A glutamate sits on a beta strand of the DUF4286 family protein from Shewanella, its negative charge set among leucine, valine and phenylalanine side chains, with a helix and loops nearby. This protein was the target for a nanobody of 115 residues.

Target sequence: MIIYQVDLKIKNEVLVEYLSWLKPHIEKMMTFQGFLNAELCERVDLIDKGFSHFSVIYHLISEVDLQAYFDTYAKAMRDEGSKRFGDACQASRTVYRVNMSIERD

Starting nanobody: QVQLQESGGGLVQAGGSLRLSCAASGSISGVLARTWYRQAPGKQREWVATMLSGGTKFYASSVEGRFTLSRDNAKNTVYLQMNSLKPEDTAVYYCNLLTPTGNYWGQGTQVTVSS

The predicted pose of the binder on its target:
Amino acid sequence: MIIYQVDLKIKNEVLVEYLSWLKPHIEKMMTFQGFLNAELCERVDLIDKGFSHFSVIYHLISEVDLQAYFDTYAKAMRDEGSKRFGDACQASRTVYRVNMSIERD
Amino acid sequence: QVQLQESGGGLVQAGGSLRLSCAASGSISGVLARTWYRQAPGKQREWVATMLSGGTKFYASSVEGRFTLSRDNAKNTVYLQMNSLKPEDTAVYYCNLLTPTGNYWGQGTQVTVSS
Repeated sequence: MIIYQVDLKIKNEVLVEYLSWLKPHIEKMMTFQGFLNAELCERVDLIDKGFSHFSVIYHLISEVDLQAYFDTYAKAMRDEGSKRFGDACQASRTVYRVNMSIERD
Repeated sequence: QVQLQESGGGLVQAGGSLRLSCAASGSISGVLARTWYRQAPGKQREWVATMLSGGTKFYASSVEGRFTLSRDNAKNTVYLQMNSLKPEDTAVYYCNLLTPTGNYWGQGTQVTVSS
């Protein structure tokens, strides 16, 4: 299990347009091999005047699937956002391997 | 299917106040944002204010300190309290509801501020 986390810093004046565009963009990501689910999350512990902070958390089956996405589709998918929004949205990316999952009894 | 109805627009003298309402009806789940826009004749639509689902509020610099968002969840209604109105605030005001299933617009309410 791999987590691919995309952190987004979005200017408030374009937030609604960005989130409206983002939904079908995430749906397209979910068509790639190994993508299991995605969560759109609002960051609630940061005050950053003029900006909103969101994260898209993708769960993937394996590192091989994520590497295939990076090699094949990632540039095109990243360009969709940067072409449309430019400097109004900044993205950073983090990858985690899930070593253990624990559920409440 | 979500339907939005704005109300509360009208004619007011400069320095006056109005409260706009945007009532939502239909199947609503997982609202992400509630937003007001405005459009003056011959101009592009302008972002005014947004309330996120968690209650965080943002305002355009031209209205900050004068306009206030609030909501009544029992009525599925968002309000824009507009104080210290200026002739430059004259516009059609539109509400927008962003949900996981759609991006919905009201039909607008006219606000006219006379000097």

All structures and verdicts on binding below came from computed predictions of the interface, not from measurement. Each step made one or two replacements in the template, meaning the best design so far, and was judged against it. Residues are numbered sequentially along each chain, not by an antibody scheme. The first template was the starting nanobody, which the model could not place on the target with confidence.

## Step 1: position 103

With tyrosine in place of Asn103, in the nanobody's CDR3 loop, predicted binding was weaker. A large aromatic ring can cover more surface than a small amide, but neither version had a reliable placement, so no particular contact could be blamed. The template was unchanged.

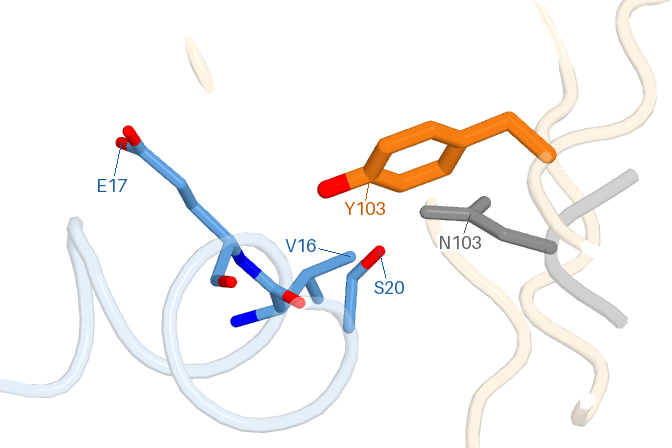
Tyrosine (orange, like every new side chain) in place of nanobody Asn103 (gray, like every old one), with target Val16, Glu17 and Ser20 in blue. Each close-up shows one of several predicted models, with close polar atoms joined by dashes; some don't hold up in repeat predictions, and the text doesn't count them.

## Step 2: position 52

Proline in place of Leu52, in CDR2, was predicted to be damaging. Proline restricts the backbone and lacks an amide hydrogen, which may have disturbed the loop. With the docking uncertain before and after, that remained a guess, and leucine stayed.

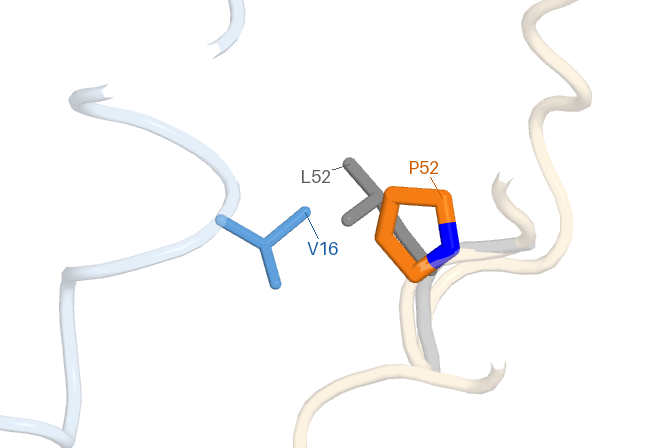
Proline in place of nanobody Leu52, with target Val16 and the old binder laid onto the new pose.

## Step 3: position 50

Proline in place of Thr50, also in CDR2, made the nanobody less likely to bind, by the model. Threonine suits an extended backbone, whereas proline tends to interrupt strand pairing. Again there were no dependable contacts to test the explanation, and the replacement was dropped.

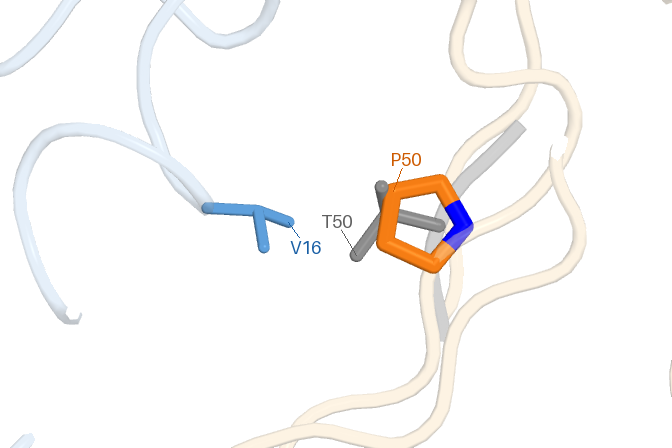
Proline in place of nanobody Thr50, with target Val16.

## Step 4: position 58

When histidine was put in place of Phe58, in CDR2, computed binding went up sharply. The nanobody now had a well-defined position, in which His58 lay against the target's loop residue Asn12 and formed a hydrogen bond with it. Histidine keeps a flat ring but adds nitrogens that can donate or accept hydrogen bonds, so it probably suited this polar spot as phenylalanine could not. This variant became the template.

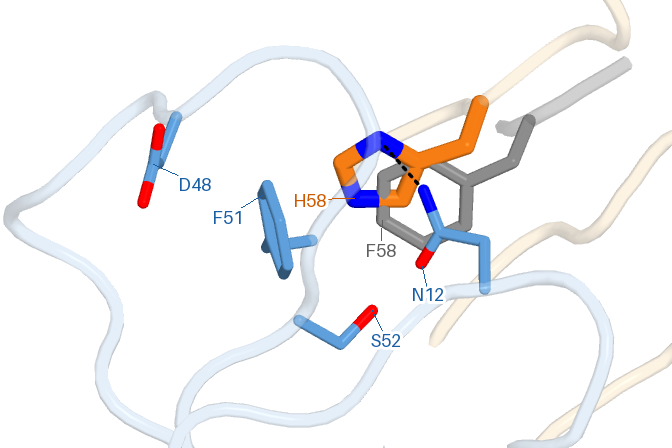
Histidine in place of nanobody Phe58, with target Asn12, Asp48, Phe51 and Ser52.

## Step 5: position 52

With tyrosine in place of Leu52, the nanobody was predicted to bind much more weakly. Leucine had rested against the target's strand glutamate, Glu42, and with tyrosine the model lost its confident placement. The longer, rigid side chain may not have fitted the space that leucine filled. Leu52 was kept.

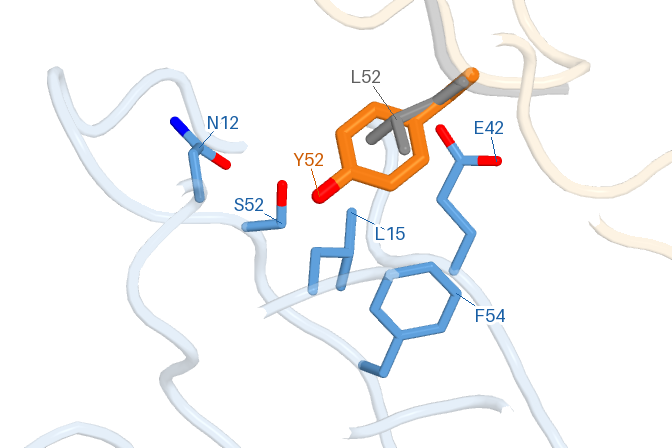
Tyrosine in place of nanobody Leu52, the variant laid onto the earlier design's pose, with target Asn12, Leu15, Glu42, Ser52 and Phe54.

## Step 6: positions 54 and 56

Serine in place of Gly54, together with leucine in place of Thr56, was predicted to be advantageous. In CDR2, Gly54 had bonded to target Glu42 through its backbone alone; serine kept that hydrogen bond and added another from its hydroxyl. The neighboring nanobody residue, Ser53, also gained backbone and side-chain bonds to Glu42. Thr56 had only grazed the glutamate, and leucine extended that light contact to target Leu46 and Ile47.

A carboxylate can accept several hydrogen bonds, so the cluster of donors was a plausible source of the gain, though the two replacements were not tested separately. Both entered the template.

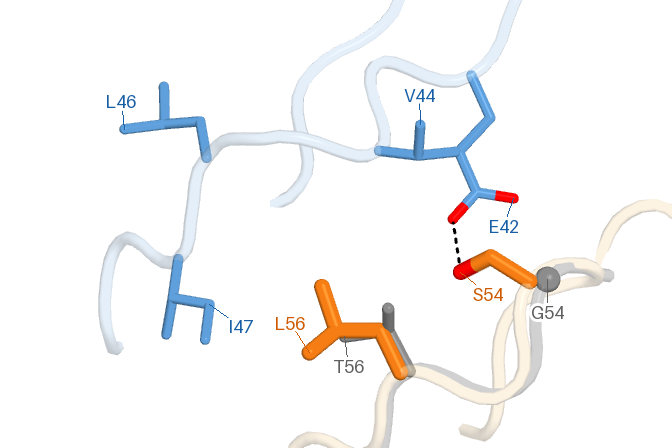
Serine in place of nanobody Gly54 and leucine in place of Thr56, with target Glu42, Val44, Leu46 and Ile47.

## Step 7: positions 54 and 101

Lysine in place of Ser54 and leucine in place of Thr101 sent computed binding far down. Ser54 had bonded to target Glu42, while Thr101, in CDR3, had just brushed target Lys23. The variant could not be docked reliably. Lysine might seem a natural partner for glutamate, but its charge lies at the end of a long chain, perhaps poorly placed for so close a neighbor. Either replacement could have been responsible, and neither was kept.

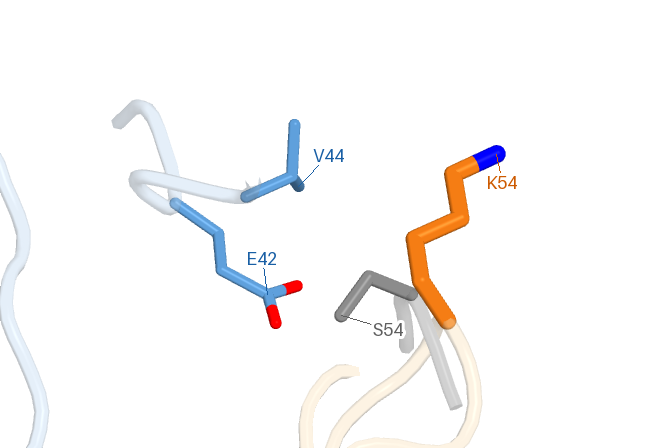
Lysine in place of nanobody Ser54, with target Glu42 and Val44.

## Step 8: positions 52 and 58

With asparagine in place of Leu52 and threonine in place of His58, predicted binding was much weaker. Leucine's packing against target Glu42 and Phe54 gave way to a hydrogen bond from asparagine to target Ser52. Threonine still touched and bonded to target Asn12, as histidine had.

The whole nanobody shifted, however. Its Leu32 and Ala33 gained contacts with target Leu19, Phe54 and Leu15, but its Thr35 and Tyr37 left target Val16, and its Ser53 lost the backbone bond to Glu42. The new contacts apparently did not make up for the old arrangement, and the template stood.

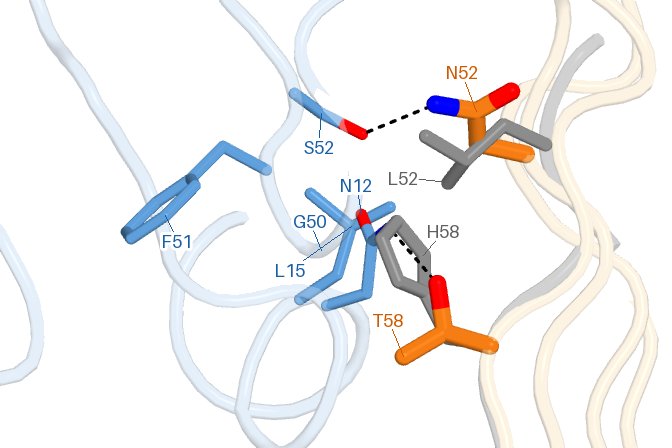
Threonine in place of nanobody His58 and asparagine in place of Leu52, with target Asn12, Leu15, Gly50, Phe51 and Ser52 and the old binder laid onto the new pose.

## Step 9: positions 54 and 103

Alanine in place of Ser54, paired with lysine in place of Asn103, was predicted to be severely damaging. Alanine kept the backbone bond to target Glu42 and touched target Val44, but had no hydroxyl to offer. Asn103 had formed a hydrogen bond with Ser20 on the target helix, whereas lysine merely lay against Val16 and Ser20. Nanobody Asn96 also lost contact with Val16. Trading hydrogen bonds for packing at both positions probably explained the loss, and the pair was discarded.

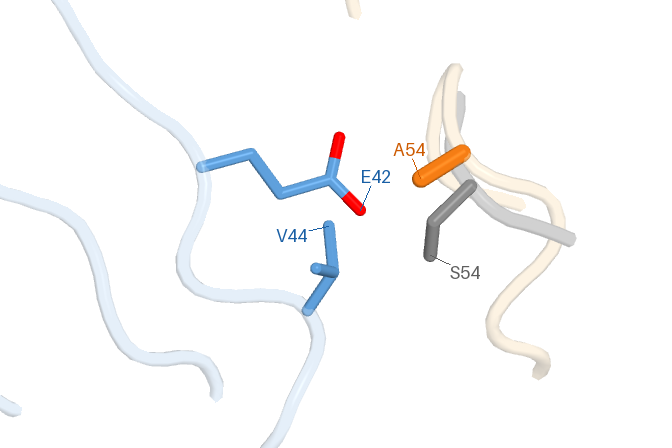
Alanine in place of nanobody Ser54, with target Glu42 and Val44.

## Step 10: positions 32 and 98

Methionine in place of Leu32 and isoleucine in place of Leu98 were predicted to be tolerated, with no clear change. In CDR1, methionine only skimmed target Leu40, like the leucine before it. In CDR3, isoleucine kept the contact with target Leu19 and added Val16, while nanobody Leu56 settled against target Ile47. Both exchanges preserved hydrophobic character, which may be why they mattered little. The template was retained.

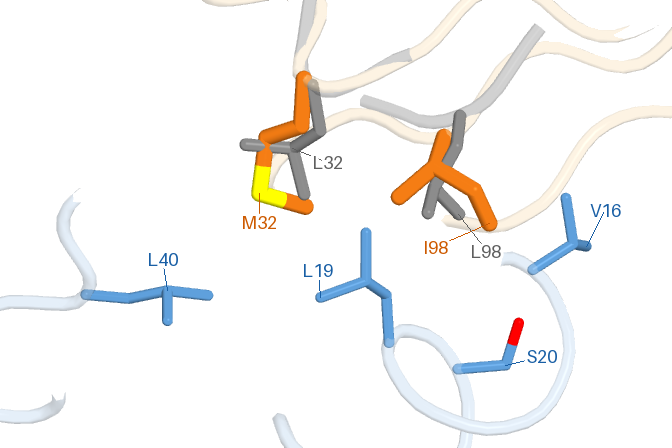
Isoleucine in place of nanobody Leu98 and methionine in place of Leu32, with target Val16, Leu19, Ser20 and Leu40.

## Step 11: positions 98 and 103

Given glycine in place of Leu98 and leucine in place of Asn103, the nanobody was far less likely to bind, by the model. No trustworthy placement remained. Glycine removed the side chain that had covered target Leu19, and leucine could not reproduce asparagine's hydrogen bond to target Ser20. CDR3 thus presumably lost both kinds of hold on the helix, and neither replacement was carried forward.

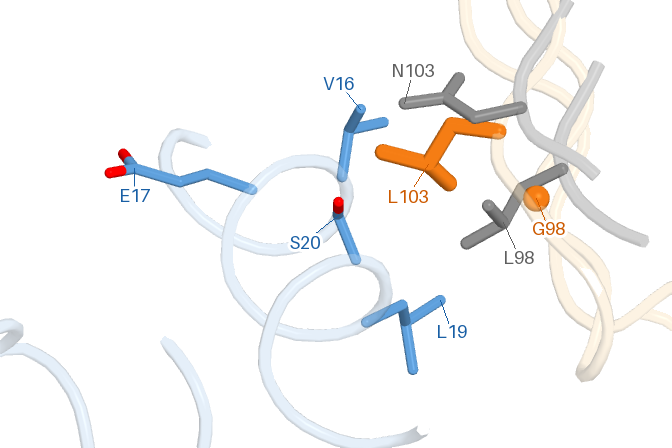
Leucine in place of nanobody Asn103 and glycine in place of Leu98, with target Val16, Glu17, Leu19 and Ser20.

## Step 12: positions 54 and 98

Computed binding fell steeply with valine in place of Ser54 and isoleucine in place of Leu98. The template's contacts with target Glu42 and Leu19 gave way to an uncertain docking. Since Ile98 had been tolerated in step 10, albeit with a different partner, valine was the likelier cause. It put a branched, nonpolar group where a hydroxyl had met the carboxylate. The template was left as it was.

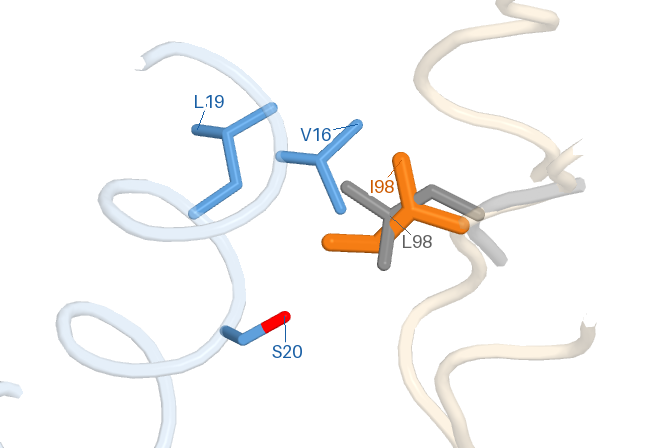
Isoleucine in place of nanobody Leu98, with target Val16, Leu19 and Ser20.

## Step 13: position 96

Leucine in place of Asn96, in CDR3, gave weaker predicted binding. Both side chains lay against target Val16, for which leucine might seem the better partner. Yet nanobody Tyr37 lost its own contact with Val16, and Leu52 lost target Phe54. The bulkier residue may have nudged the surfaces apart, and asparagine stayed.

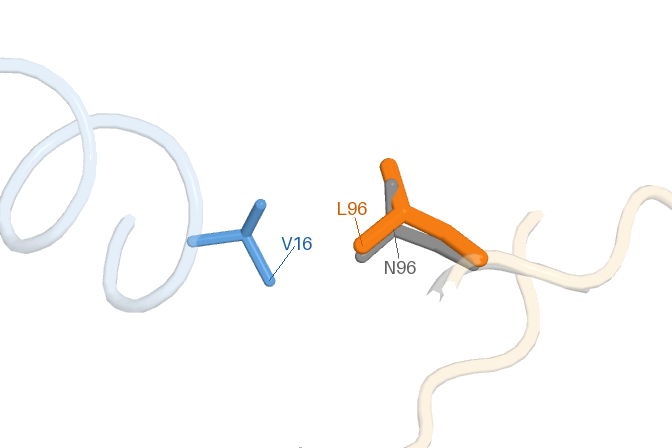
Leucine in place of nanobody Asn96, with target Val16.

## Step 14: positions 96 and 103

With aspartate in place of Asn96 and serine in place of Asn103, the design was predicted to bind far more weakly. Aspartate kept the contact with target Val16 but brought a charge against that nonpolar side chain. Serine, shorter than asparagine, made only glancing contact with Val16 and Ser20 and no longer bonded to the latter. Either effect could have been costly, and both asparagines were retained.

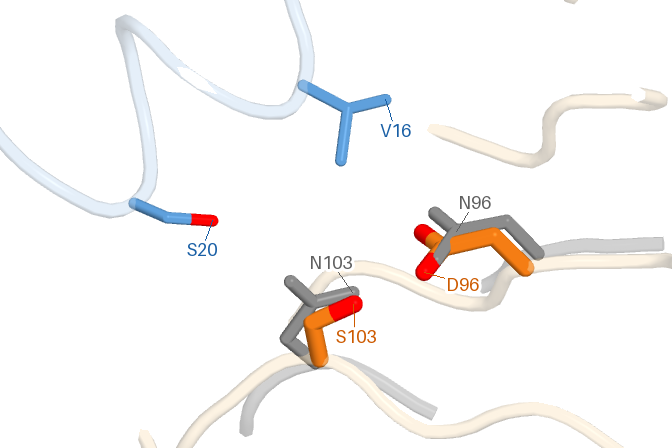
Serine in place of nanobody Asn103 and aspartate in place of Asn96, with target Val16 and Ser20.

## Step 15: position 33

Serine in place of Ala33, in CDR1, left computed binding about level. A faint contact with target Leu15 became a faint one with Val16. The added hydroxyl found no bonding partner on the target, so there seemed little to gain or lose. The template kept alanine.

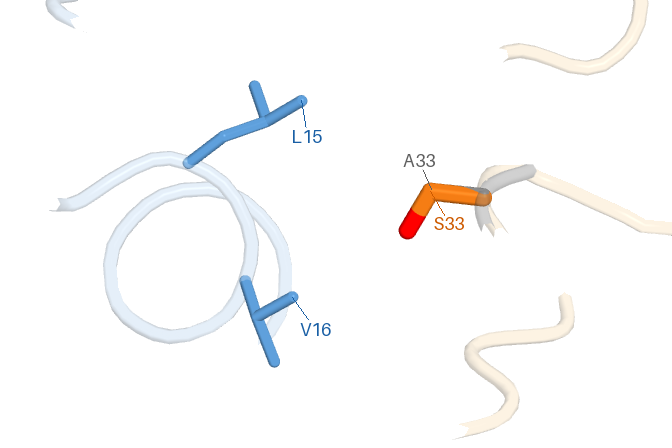
Serine in place of nanobody Ala33, with target Leu15 and Val16.

## Step 16: position 100

When serine was put in place of Pro100, in CDR3, predicted binding was essentially unchanged. Both residues formed a hydrogen bond to target Lys23 through the backbone, which probably made the side chain unimportant. Proline remained in the template.

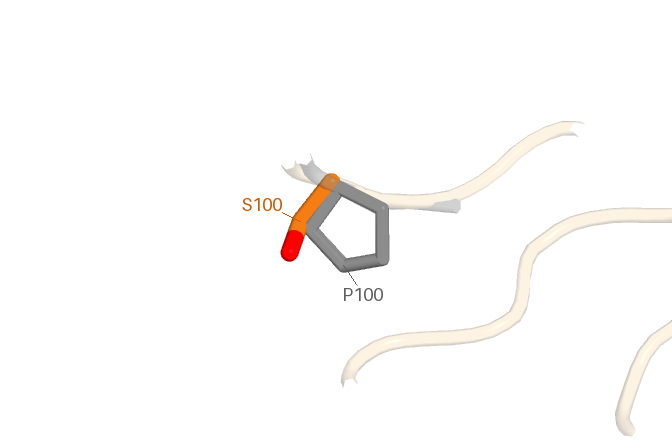
Serine in place of nanobody Pro100, with no target residue close enough to be drawn.

## Step 17: positions 53 and 98

Asparagine in place of Ser53 and phenylalanine in place of Leu98 left the nanobody about as likely to bind, by the model. Position 53 kept its backbone bond to target Glu42 but lost the side-chain bond. Phenylalanine still covered target Leu19 and also reached Ser20. Either the effects offset each other or neither mattered much, and the pair was not adopted.

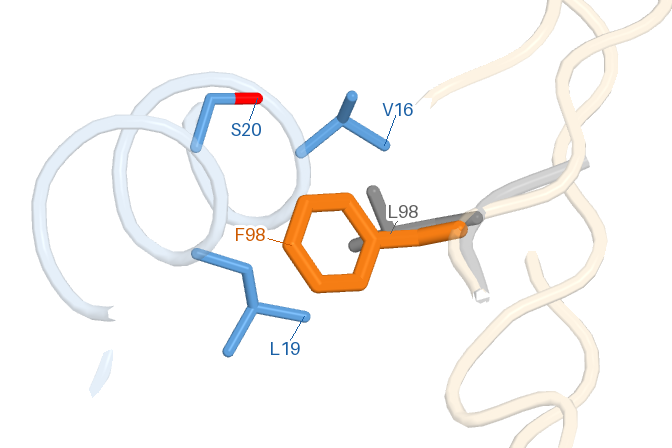
Phenylalanine in place of nanobody Leu98, with target Val16, Leu19 and Ser20.

## Step 18: positions 32 and 53

With isoleucine in place of Leu32 and glycine in place of Ser53, predicted binding was stronger. Leucine had scarcely reached target Leu40, whereas isoleucine sat against the ring of target Phe54. Glycine gave up serine's side-chain bond to Glu42 but preserved the backbone bond. Better hydrophobic packing, a more accommodating turn, or both could have produced the gain. The two replacements were carried forward together.

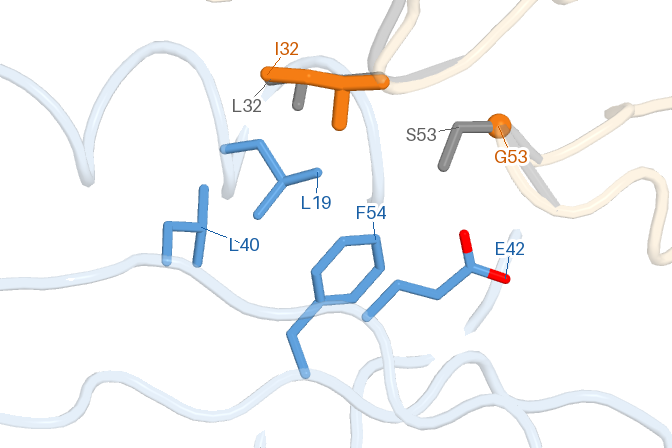
Isoleucine in place of nanobody Leu32 and glycine in place of Ser53, with target Leu19, Leu40, Glu42 and Phe54.

## What the target wanted

The design from step 18 was the best overall, with a confidently modelled interface and far stronger predicted binding than the start. It carried Ile32, Gly53, Ser54, Leu56 and His58.

Final nanobody: QVQLQESGGGLVQAGGSLRLSCAASGSISGVIARTWYRQAPGKQREWVATMLGSGLKHYASSVEGRFTLSRDNAKNTVYLQMNSLKPEDTAVYYCNLLTPTGNYWGQGTQVTVSS

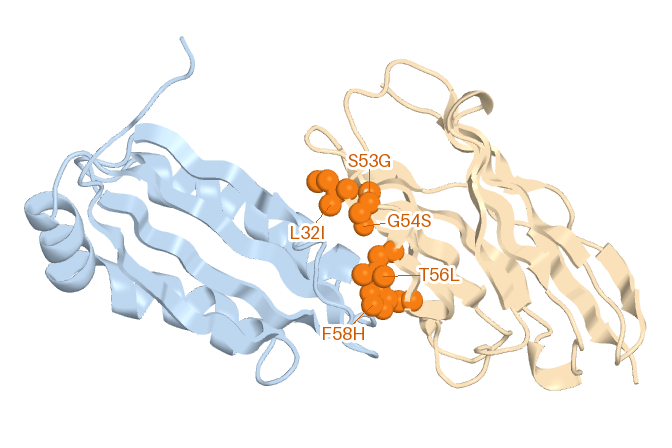
The final complex, with the target in pale blue, the nanobody in pale orange and side chains that differ from the start as orange spheres.

The predictions favored a compact set of hydrogen-bond donors around target Glu42: the backbone at nanobody positions 53 and 54, and a serine hydroxyl at 54. The side chain at 53 appeared dispensable. Beside them, Leu52 and Ile32 gave target Phe54 aliphatic partners. At target Asn12, the polar ring of His58 was strongly favored over phenylalanine, and in the final model it also bonded to the backbone of target Phe51.

Along the target helix, Val16 was covered by nanobody Thr35, Tyr37 and Asn96. Target Leu19 suited a sizeable hydrophobic residue at 98, Ser20 suited the amide of Asn103, and Lys23 was met by the backbone at 100. In the nanobody framework, Trp47 lay against target Asn12 and Glu13, and Glu64 formed a salt bridge with target Lys49, though neither was varied.

The predictions argued against proline at nanobody positions 50 and 52, tyrosine at 52 and leucine at 96. With less certainty, because the replacements came in pairs, they also disfavored asparagine at 52, threonine at 58, aspartate at 96, glycine at 98, and giving up either Ser54 or Asn103.